# A minibinder for a malvid pentatricopeptide repeat protein

A phenylalanine on one of the target's helices lies among leucine, valine and alanine side chains, forming a nonpolar surface bordered by two arginines. This site belongs to a pentatricopeptide repeat-containing protein from malvids, and the binder is a helical miniprotein of 63 residues.

Target: MCPNEVTFVAVLTACARTKRVELGLQFFQSMWCQYGIVPIMEHYGCMVDLLGRAGLLTQATEFVDTMPFQPDASVLGVLLGACKIHGAIELGNKVGRRLLELQPRHCGLYVALSTINADKERWDRAADLRKAMVEAGIRKVPAYSFIDPM

Starting binder: SVEDLKKLLKELFEVFKSIASDDDDEYKEFKKFVDDFDDDDEDELDEIIEKLLEKIADAIFNQ

Predicted structure:
Amino acid sequence: MCPNEVTFVAVLTACARTKRVELGLQFFQSMWCQYGIVPIMEHYGCMVDLLGRAGLLTQATEFVDTMPFQPDASVLGVLLGACKIHGAIELGNKVGRRLLELQPRHCGLYVALSTINADKERWDRAADLRKAMVEAGIRKVPAYSFIDPM
Amino acid sequence: SVEDLKKLLKELFEVFKSIASDDDDEYKEFKKFVDDFDDDDEDELDEIIEKLLEKIADAIFNQ
């Protein structure tokens, strides 16, 4: 019985849940090298989730930057979430810009980026993000984004 | 969520089923647990997921 694409989604998701980084890397490599299964967006999303949960943001970014197709909003969103959790402001802003190019009207994204910059006392950057949201024709940033999160 | 963990466990069990024989004591043990697990016990679900993941890895990488 040969593993298929669904097999590797399941095992990579389990690796992310259990933070088994080396095992996840082994599964990812083997799916192509041993089983001839070309990784798809979902497999890359699982790897970014795994590496992001483990705090290995440089490696997660490398997966995003080296995949042979454009990352979708799901993959970029997972990386952005990891940036928020681990306090990676510069990477979070970079990833968020890429994500805004895909989803320019996503209000939750503007809120998330405002929160990242406000939590690190980058109020000028948070204000710029609110201005960009208004210019994109999106509803205004909720007031708690300017006042509540540190 | 618990629902997501149950779905993942069932998916992993199908993978393990495809590589194990019906006579395998571990297969029978995992089948019994999958059939009987408590919906509210995320810690138990996580433990079984990890054990099942390890058995799948052994089968794939130590063939």

The binder faces the target with helices 1 and 3. Each mutant is built on, and compared with, the best design so far, called the incumbent. All structures and effects here are computed from models of the interface, not measured.

## Glu50Thr + Phe61Tyr

Glu50Thr + Phe61Tyr is predicted to diminish binding sharply. On helix 3, threonine gives up Glu50's salt bridge to target Arg20. Tyr61 hydrogen-bonds to target Ser30 but loses the phenylalanine's packing against target Leu23 and Phe27. Either loss could be responsible.

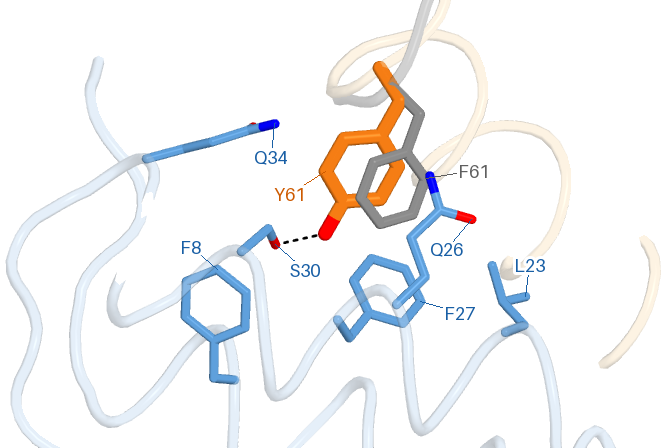
Phe61Tyr, with the old side chain gray, the new one orange, and target residues including Leu23, Phe27 and Ser30 blue. Only one of the repeated predictions is pictured each time, with dashes for its possible hydrogen bonds; the text counts only contacts that most of the models share.

## Leu8Glu + Asp36Asn

Predicted affinity increases with Leu8Glu + Asp36Asn, which becomes the incumbent. On helix 1, Leu8 touches target Ala10, Thr13 and Ala14, whereas glutamate keeps only Thr13. Position 36, on helix 2, makes no lasting contact. Elsewhere, binder Ile49 gains packing on target Ala14 and Thr18, and binder Ile60 a backbone hydrogen bond to target Gln34, while some other packing disappears. The benefit may come from this resettling.

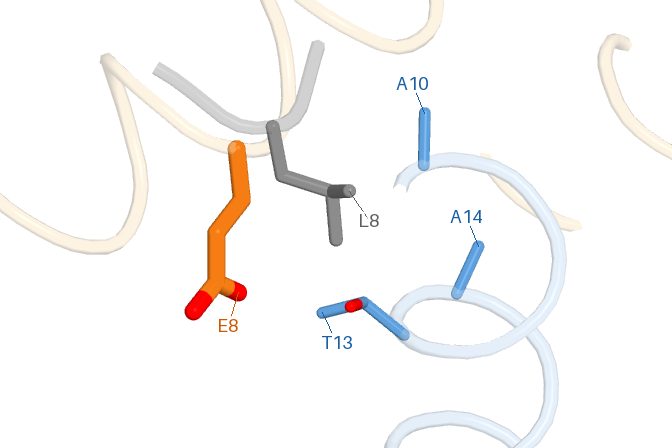
Leu8Glu beside target Ala10, Thr13 and Ala14.

## Ile19Phe + Leu45Ala

Ile19Phe + Leu45Ala is predicted to boost binding, and both mutations carry forward. Position 19 on helix 1 meets target Met1 before and after, while alanine on helix 3 drops Leu45's contact with target Arg17. An aromatic ring may suit methionine better, or the smaller residue may free the arginine, which pairs with binder Glu8 in the new incumbent.

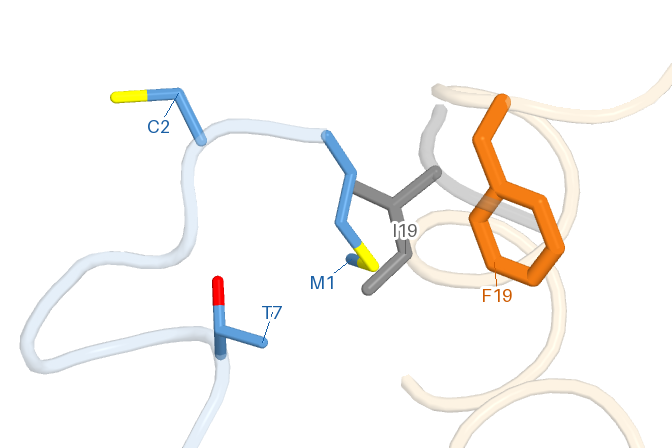
Ile19Phe near target Met1, Cys2 and Thr7.

## Glu8Asp + Ile60Val

Glu8Asp + Ile60Val leaves predicted affinity about level, so the incumbent stays. The shorter aspartate loses the salt bridge to target Arg17. On helix 3, valine retains isoleucine's contacts with target Met1, Phe8, Phe27 and Tyr35, suggesting that a smaller branched hydrophobe suffices.

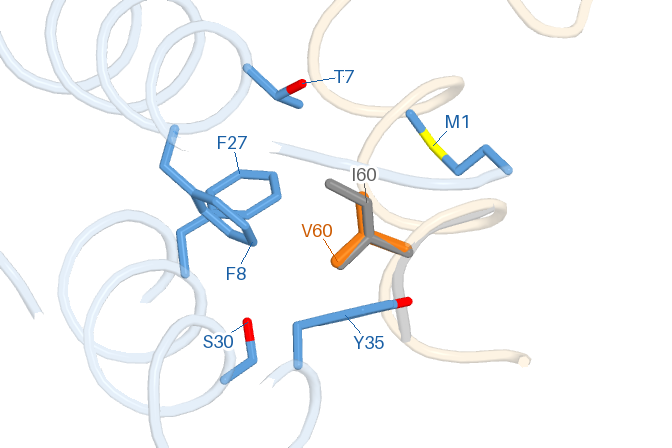
Ile60Val among target Met1, Phe8, Phe27 and Tyr35.

## Asp46Glu + Asp58Lys

Predicted binding hardly changes with Asp46Glu + Asp58Lys, and neither is kept. The longer Glu46 rests against target Arg17, which aspartate only grazes. Position 58, also on helix 3, has no stable target contact with either charge.

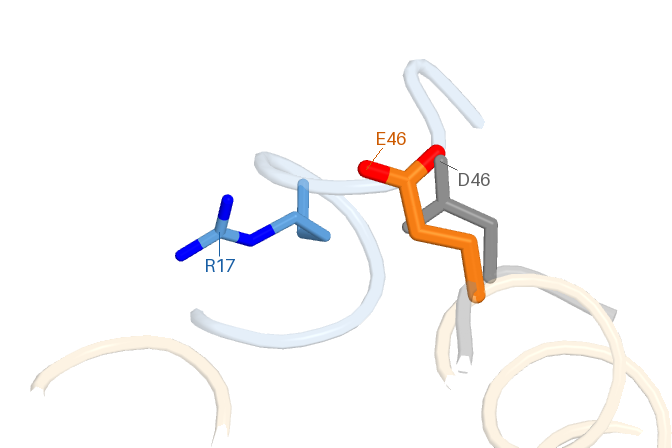
Asp46Glu beside target Arg17.

## Leu53Phe + Gln63Trp

With Leu53Phe + Gln63Trp, predicted affinity decreases steeply. Binder Leu53, on helix 3, nests among target Val11, Ala14, Cys15, Leu23 and Phe27. Phenylalanine trades target Val11 for Arg20, and binder Ile49 and Glu50 lose packing, as though the ring crowds the interface. At the binder's C-terminus, tryptophan also forfeits Gln63's hydrogen bonds to target Tyr35 and the Met1 backbone.

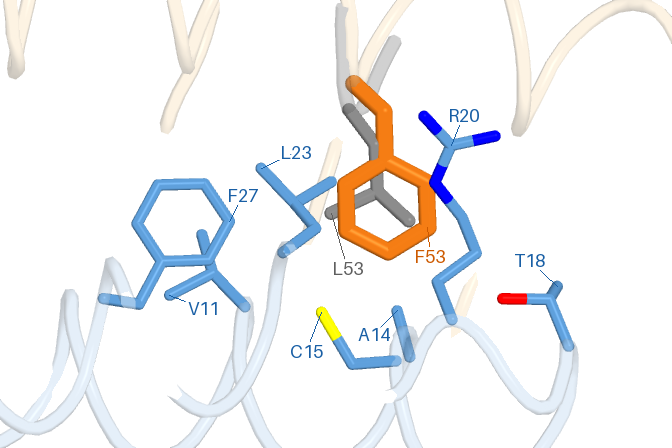
Leu53Phe among target Val11, Ala14, Cys15, Leu23 and Phe27.

## Leu5Asp + Glu54Tyr

Leu5Asp + Glu54Tyr is predicted to diminish binding. On helix 1, Asp5 replaces leucine's packing on target Arg17 with a salt bridge. On helix 3, Tyr54 reaches target Leu23, where glutamate merely brushes Arg20. However, binder Glu8 leaves target Thr13, and binder Ile60 leaves target Met1. Exposed ion pairs compete with water and may not repay lost packing.

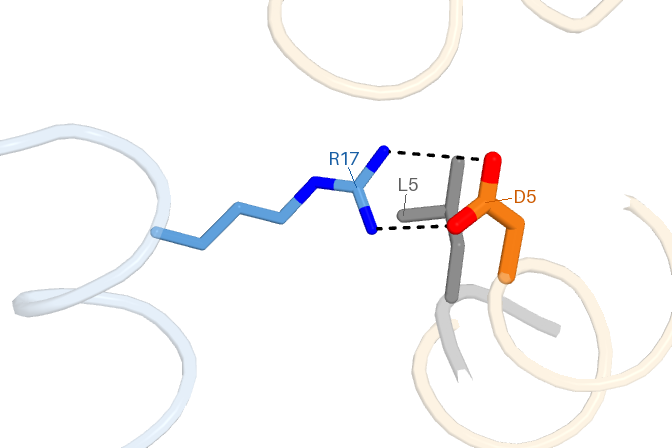
Leu5Asp next to target Arg17.

## Glu50Lys + Leu53Lys

A large decrease in predicted affinity follows Glu50Lys + Leu53Lys. The mutant cannot be placed reliably, so its contacts are unknown. In the incumbent's arrangement, Lys50 would face the like charge of target Arg20 and Lys53 would bury a charge in the nonpolar patch, both plausible costs.

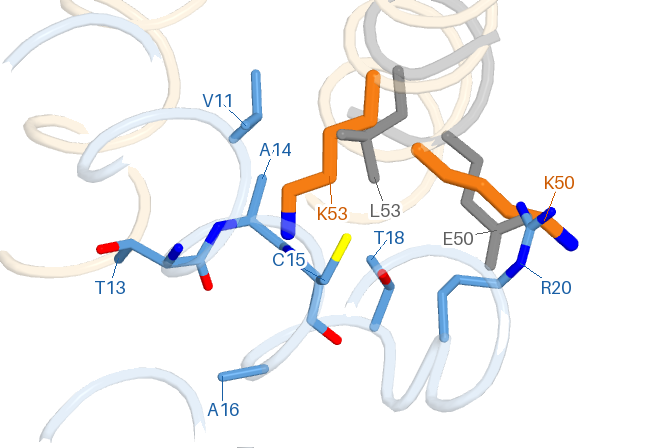
Glu50Lys + Leu53Lys overlaid on the incumbent's pose, near target Val11, Ala14, Thr18 and Arg20.

## Glu8Asp + Lys51Gln

Glu8Asp + Lys51Gln is predicted to bind much like the incumbent, which remains. Asp8 still touches target Thr13 but no longer pairs with Arg17, apparently at little cost. Neither lysine nor glutamine at position 51 on helix 3 engages the target.

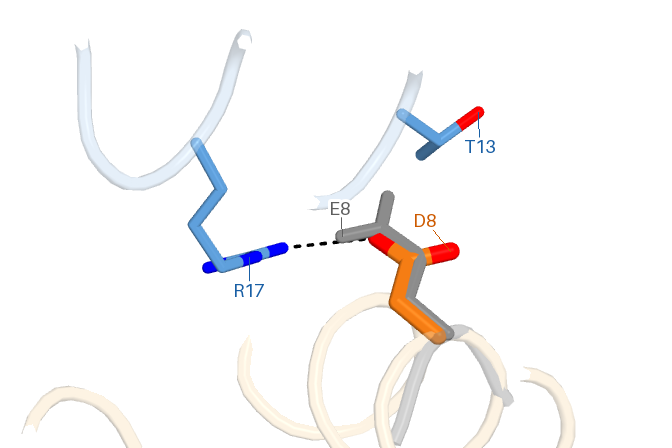
Glu8Asp with target Thr13 and Arg17.

## Asp46Ile + Ile49Met

Predicted affinity holds steady for Asp46Ile + Ile49Met, and the pair is set aside. Both new helix 3 side chains lean on target Arg17, and methionine preserves isoleucine's contacts with target Ala14 and Thr18. More nonpolar contact around this arginine seems to add little.

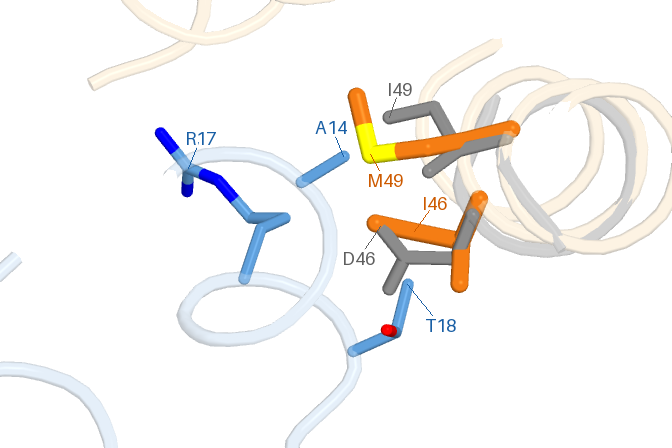
Asp46Ile + Ile49Met against target Ala14, Arg17 and Thr18.

## Glu8Tyr + Glu50Leu

Predicted affinity decreases with Glu8Tyr + Glu50Leu. Tyr8 still meets target Thr13, and Leu50 lies against target Thr18 and Arg20, but neither can form its predecessor's salt bridge. Binder Asp46 takes up target Arg17, so the unreplaced bridge to target Arg20 may be the greater loss.

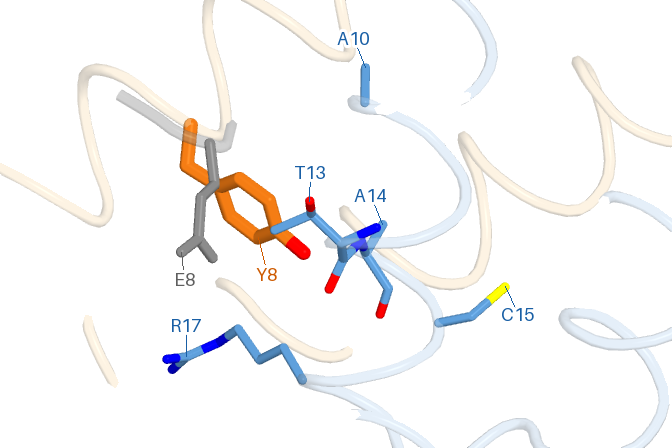
Glu8Tyr near target Ala10, Thr13, Ala14 and Arg17.

## Glu8Asp + Asp46Glu

Glu8Asp + Asp46Glu has no clear effect on predicted binding and is not adopted. Here Asp8 keeps both the packing on target Thr13 and the bridge to Arg17, while position 46 remains peripheral. Charges and contacts are essentially conserved.

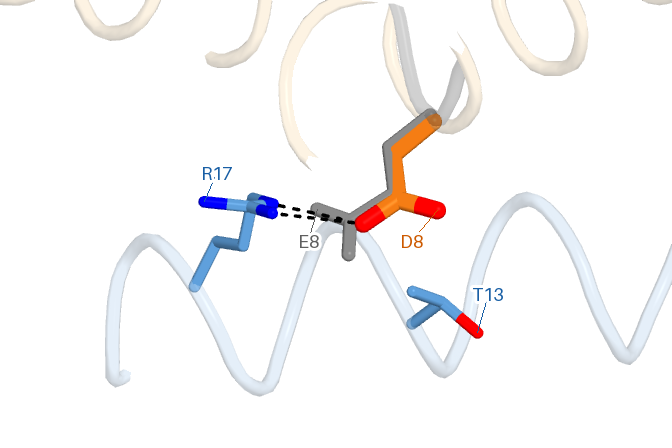
Glu8Asp alongside target Thr13 and Arg17.

## Glu11Phe + Leu53Ala

Glu11Phe + Leu53Ala is expected to diminish binding. On helix 1, Phe11 turns a marginal contact into packing on target Val6 and Ala10. Ala53, however, scarcely reaches the patch that leucine fills, and binder Ile60 loses target Met1 and Phe27. An underfilled center probably outweighs the gain at the rim.

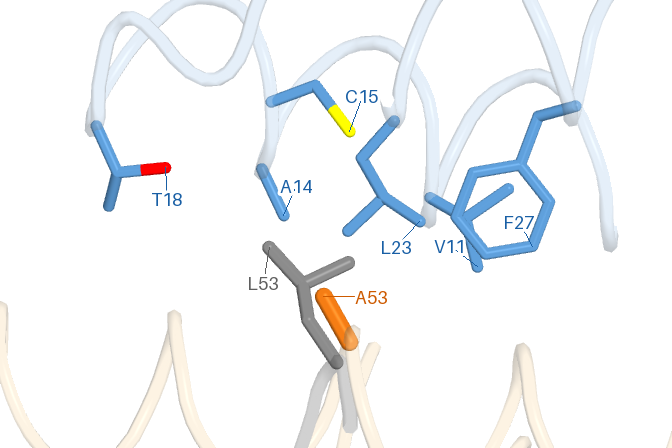
Leu53Ala facing target Val11, Ala14, Cys15, Leu23 and Phe27.

## Glu11Asp + Leu52Ala

With Glu11Asp + Leu52Ala, predicted affinity is about unchanged, and the incumbent stands. Either acid at position 11 only skims target Ala10, and position 52 on helix 3 stays out of the interface. Target Met1 exchanges binder Phe19 and Ile60 for Ser18 without evident net cost.

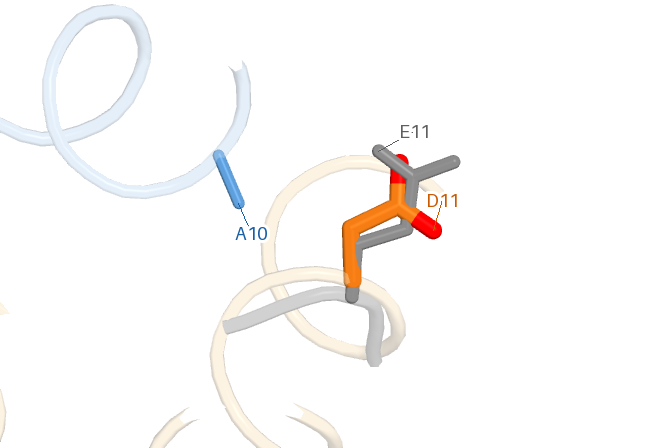
Glu11Asp beside target Ala10.

## Asp4Glu + Gln63Val

Asp4Glu + Gln63Val is roughly neutral for predicted binding and is not retained. Position 4 on helix 1 stays at the fringe of target Arg17. Valine loses Gln63's hydrogen bonds to target Met1 and Tyr35, which suggests that these chain-end bonds contribute little.

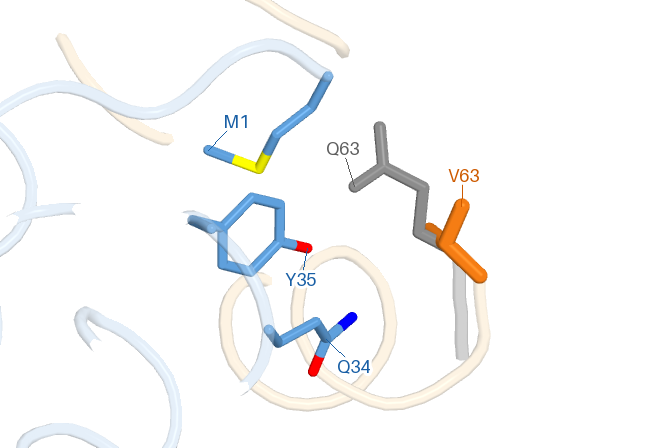
Gln63Val near target Met1, Gln34 and Tyr35.

## Glu11Trp + Ile60Lys

Glu11Trp + Ile60Lys is predicted to diminish binding greatly. Trp11 adds packing on target Val9 and Ala10. Lys60 loses isoleucine's backbone hydrogen bonds and its close fit against target Met1, Phe8, Phe27 and Tyr35. Since valine is tolerated here, a charge in this largely aromatic cluster is the likely problem, although the tryptophan may contribute.

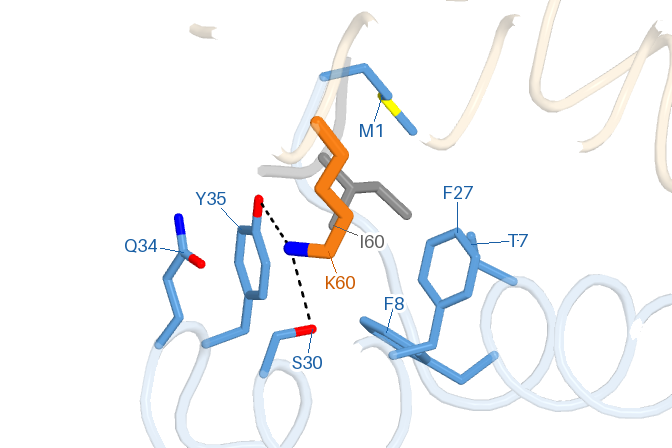
Ile60Lys with target Met1, Phe8, Phe27 and Tyr35.

## Glu8Lys + Phe61Tyr

Predicted affinity decreases for Glu8Lys + Phe61Tyr. Lys8 keeps target Thr13 but cannot pair with Arg17. Tyr61 hydrogen-bonds to target Ser30 and the Gln26 backbone, yet again loses target Leu23. The hydroxyl may draw the ring from its nonpolar seat, though neither tyrosine mutant isolates that effect.

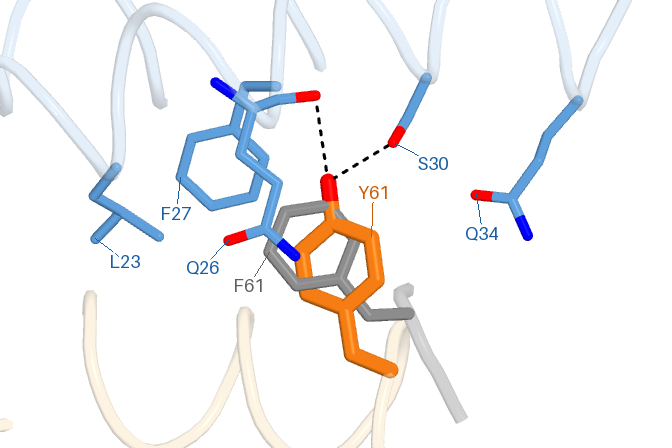
Phe61Tyr among target Leu23, Gln26, Phe27 and Ser30.

## What the target wants

The best design carries Leu8Glu + Ile19Phe + Asp36Asn + Leu45Ala. Its predicted affinity is far above that of the start, and its interface is modelled with confidence.

Best binder: SVEDLKKELKELFEVFKSFASDDDDEYKEFKKFVDNFDDDDEDEADEIIEKLLEKIADAIFNQ

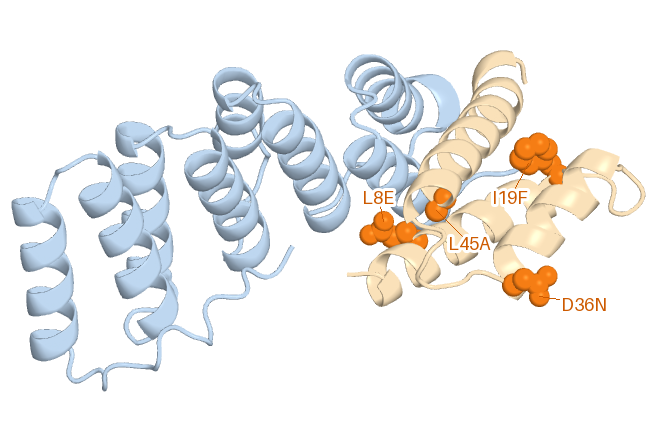
The whole complex, with the target pale blue, the binder pale orange, and side chains that differ from the start as orange spheres.

The predictions favor a nonpolar center on binder helix 3: leucine at 53 against target Val11, Ala14 and Leu23, isoleucine or valine at 60 against target Phe8 and Tyr35, and phenylalanine at 61. All three touch target Phe27. Around this center they favor glutamate at 50 for target Arg20, an acid at 8 and leucine at 5 near target Arg17, and phenylalanine at 19 on target Met1, together with alanine at 45.

Binder positions 4, 46, 51, 52 and 58 appear tolerant of the changes tried. Because the mutations come in pairs, individual roles remain inferences. The predictions argue against charge at 53 or 60, a much larger or smaller residue at 53, removing the acid at 50, and trading nonpolar packing for polar bonds at 5 or 61.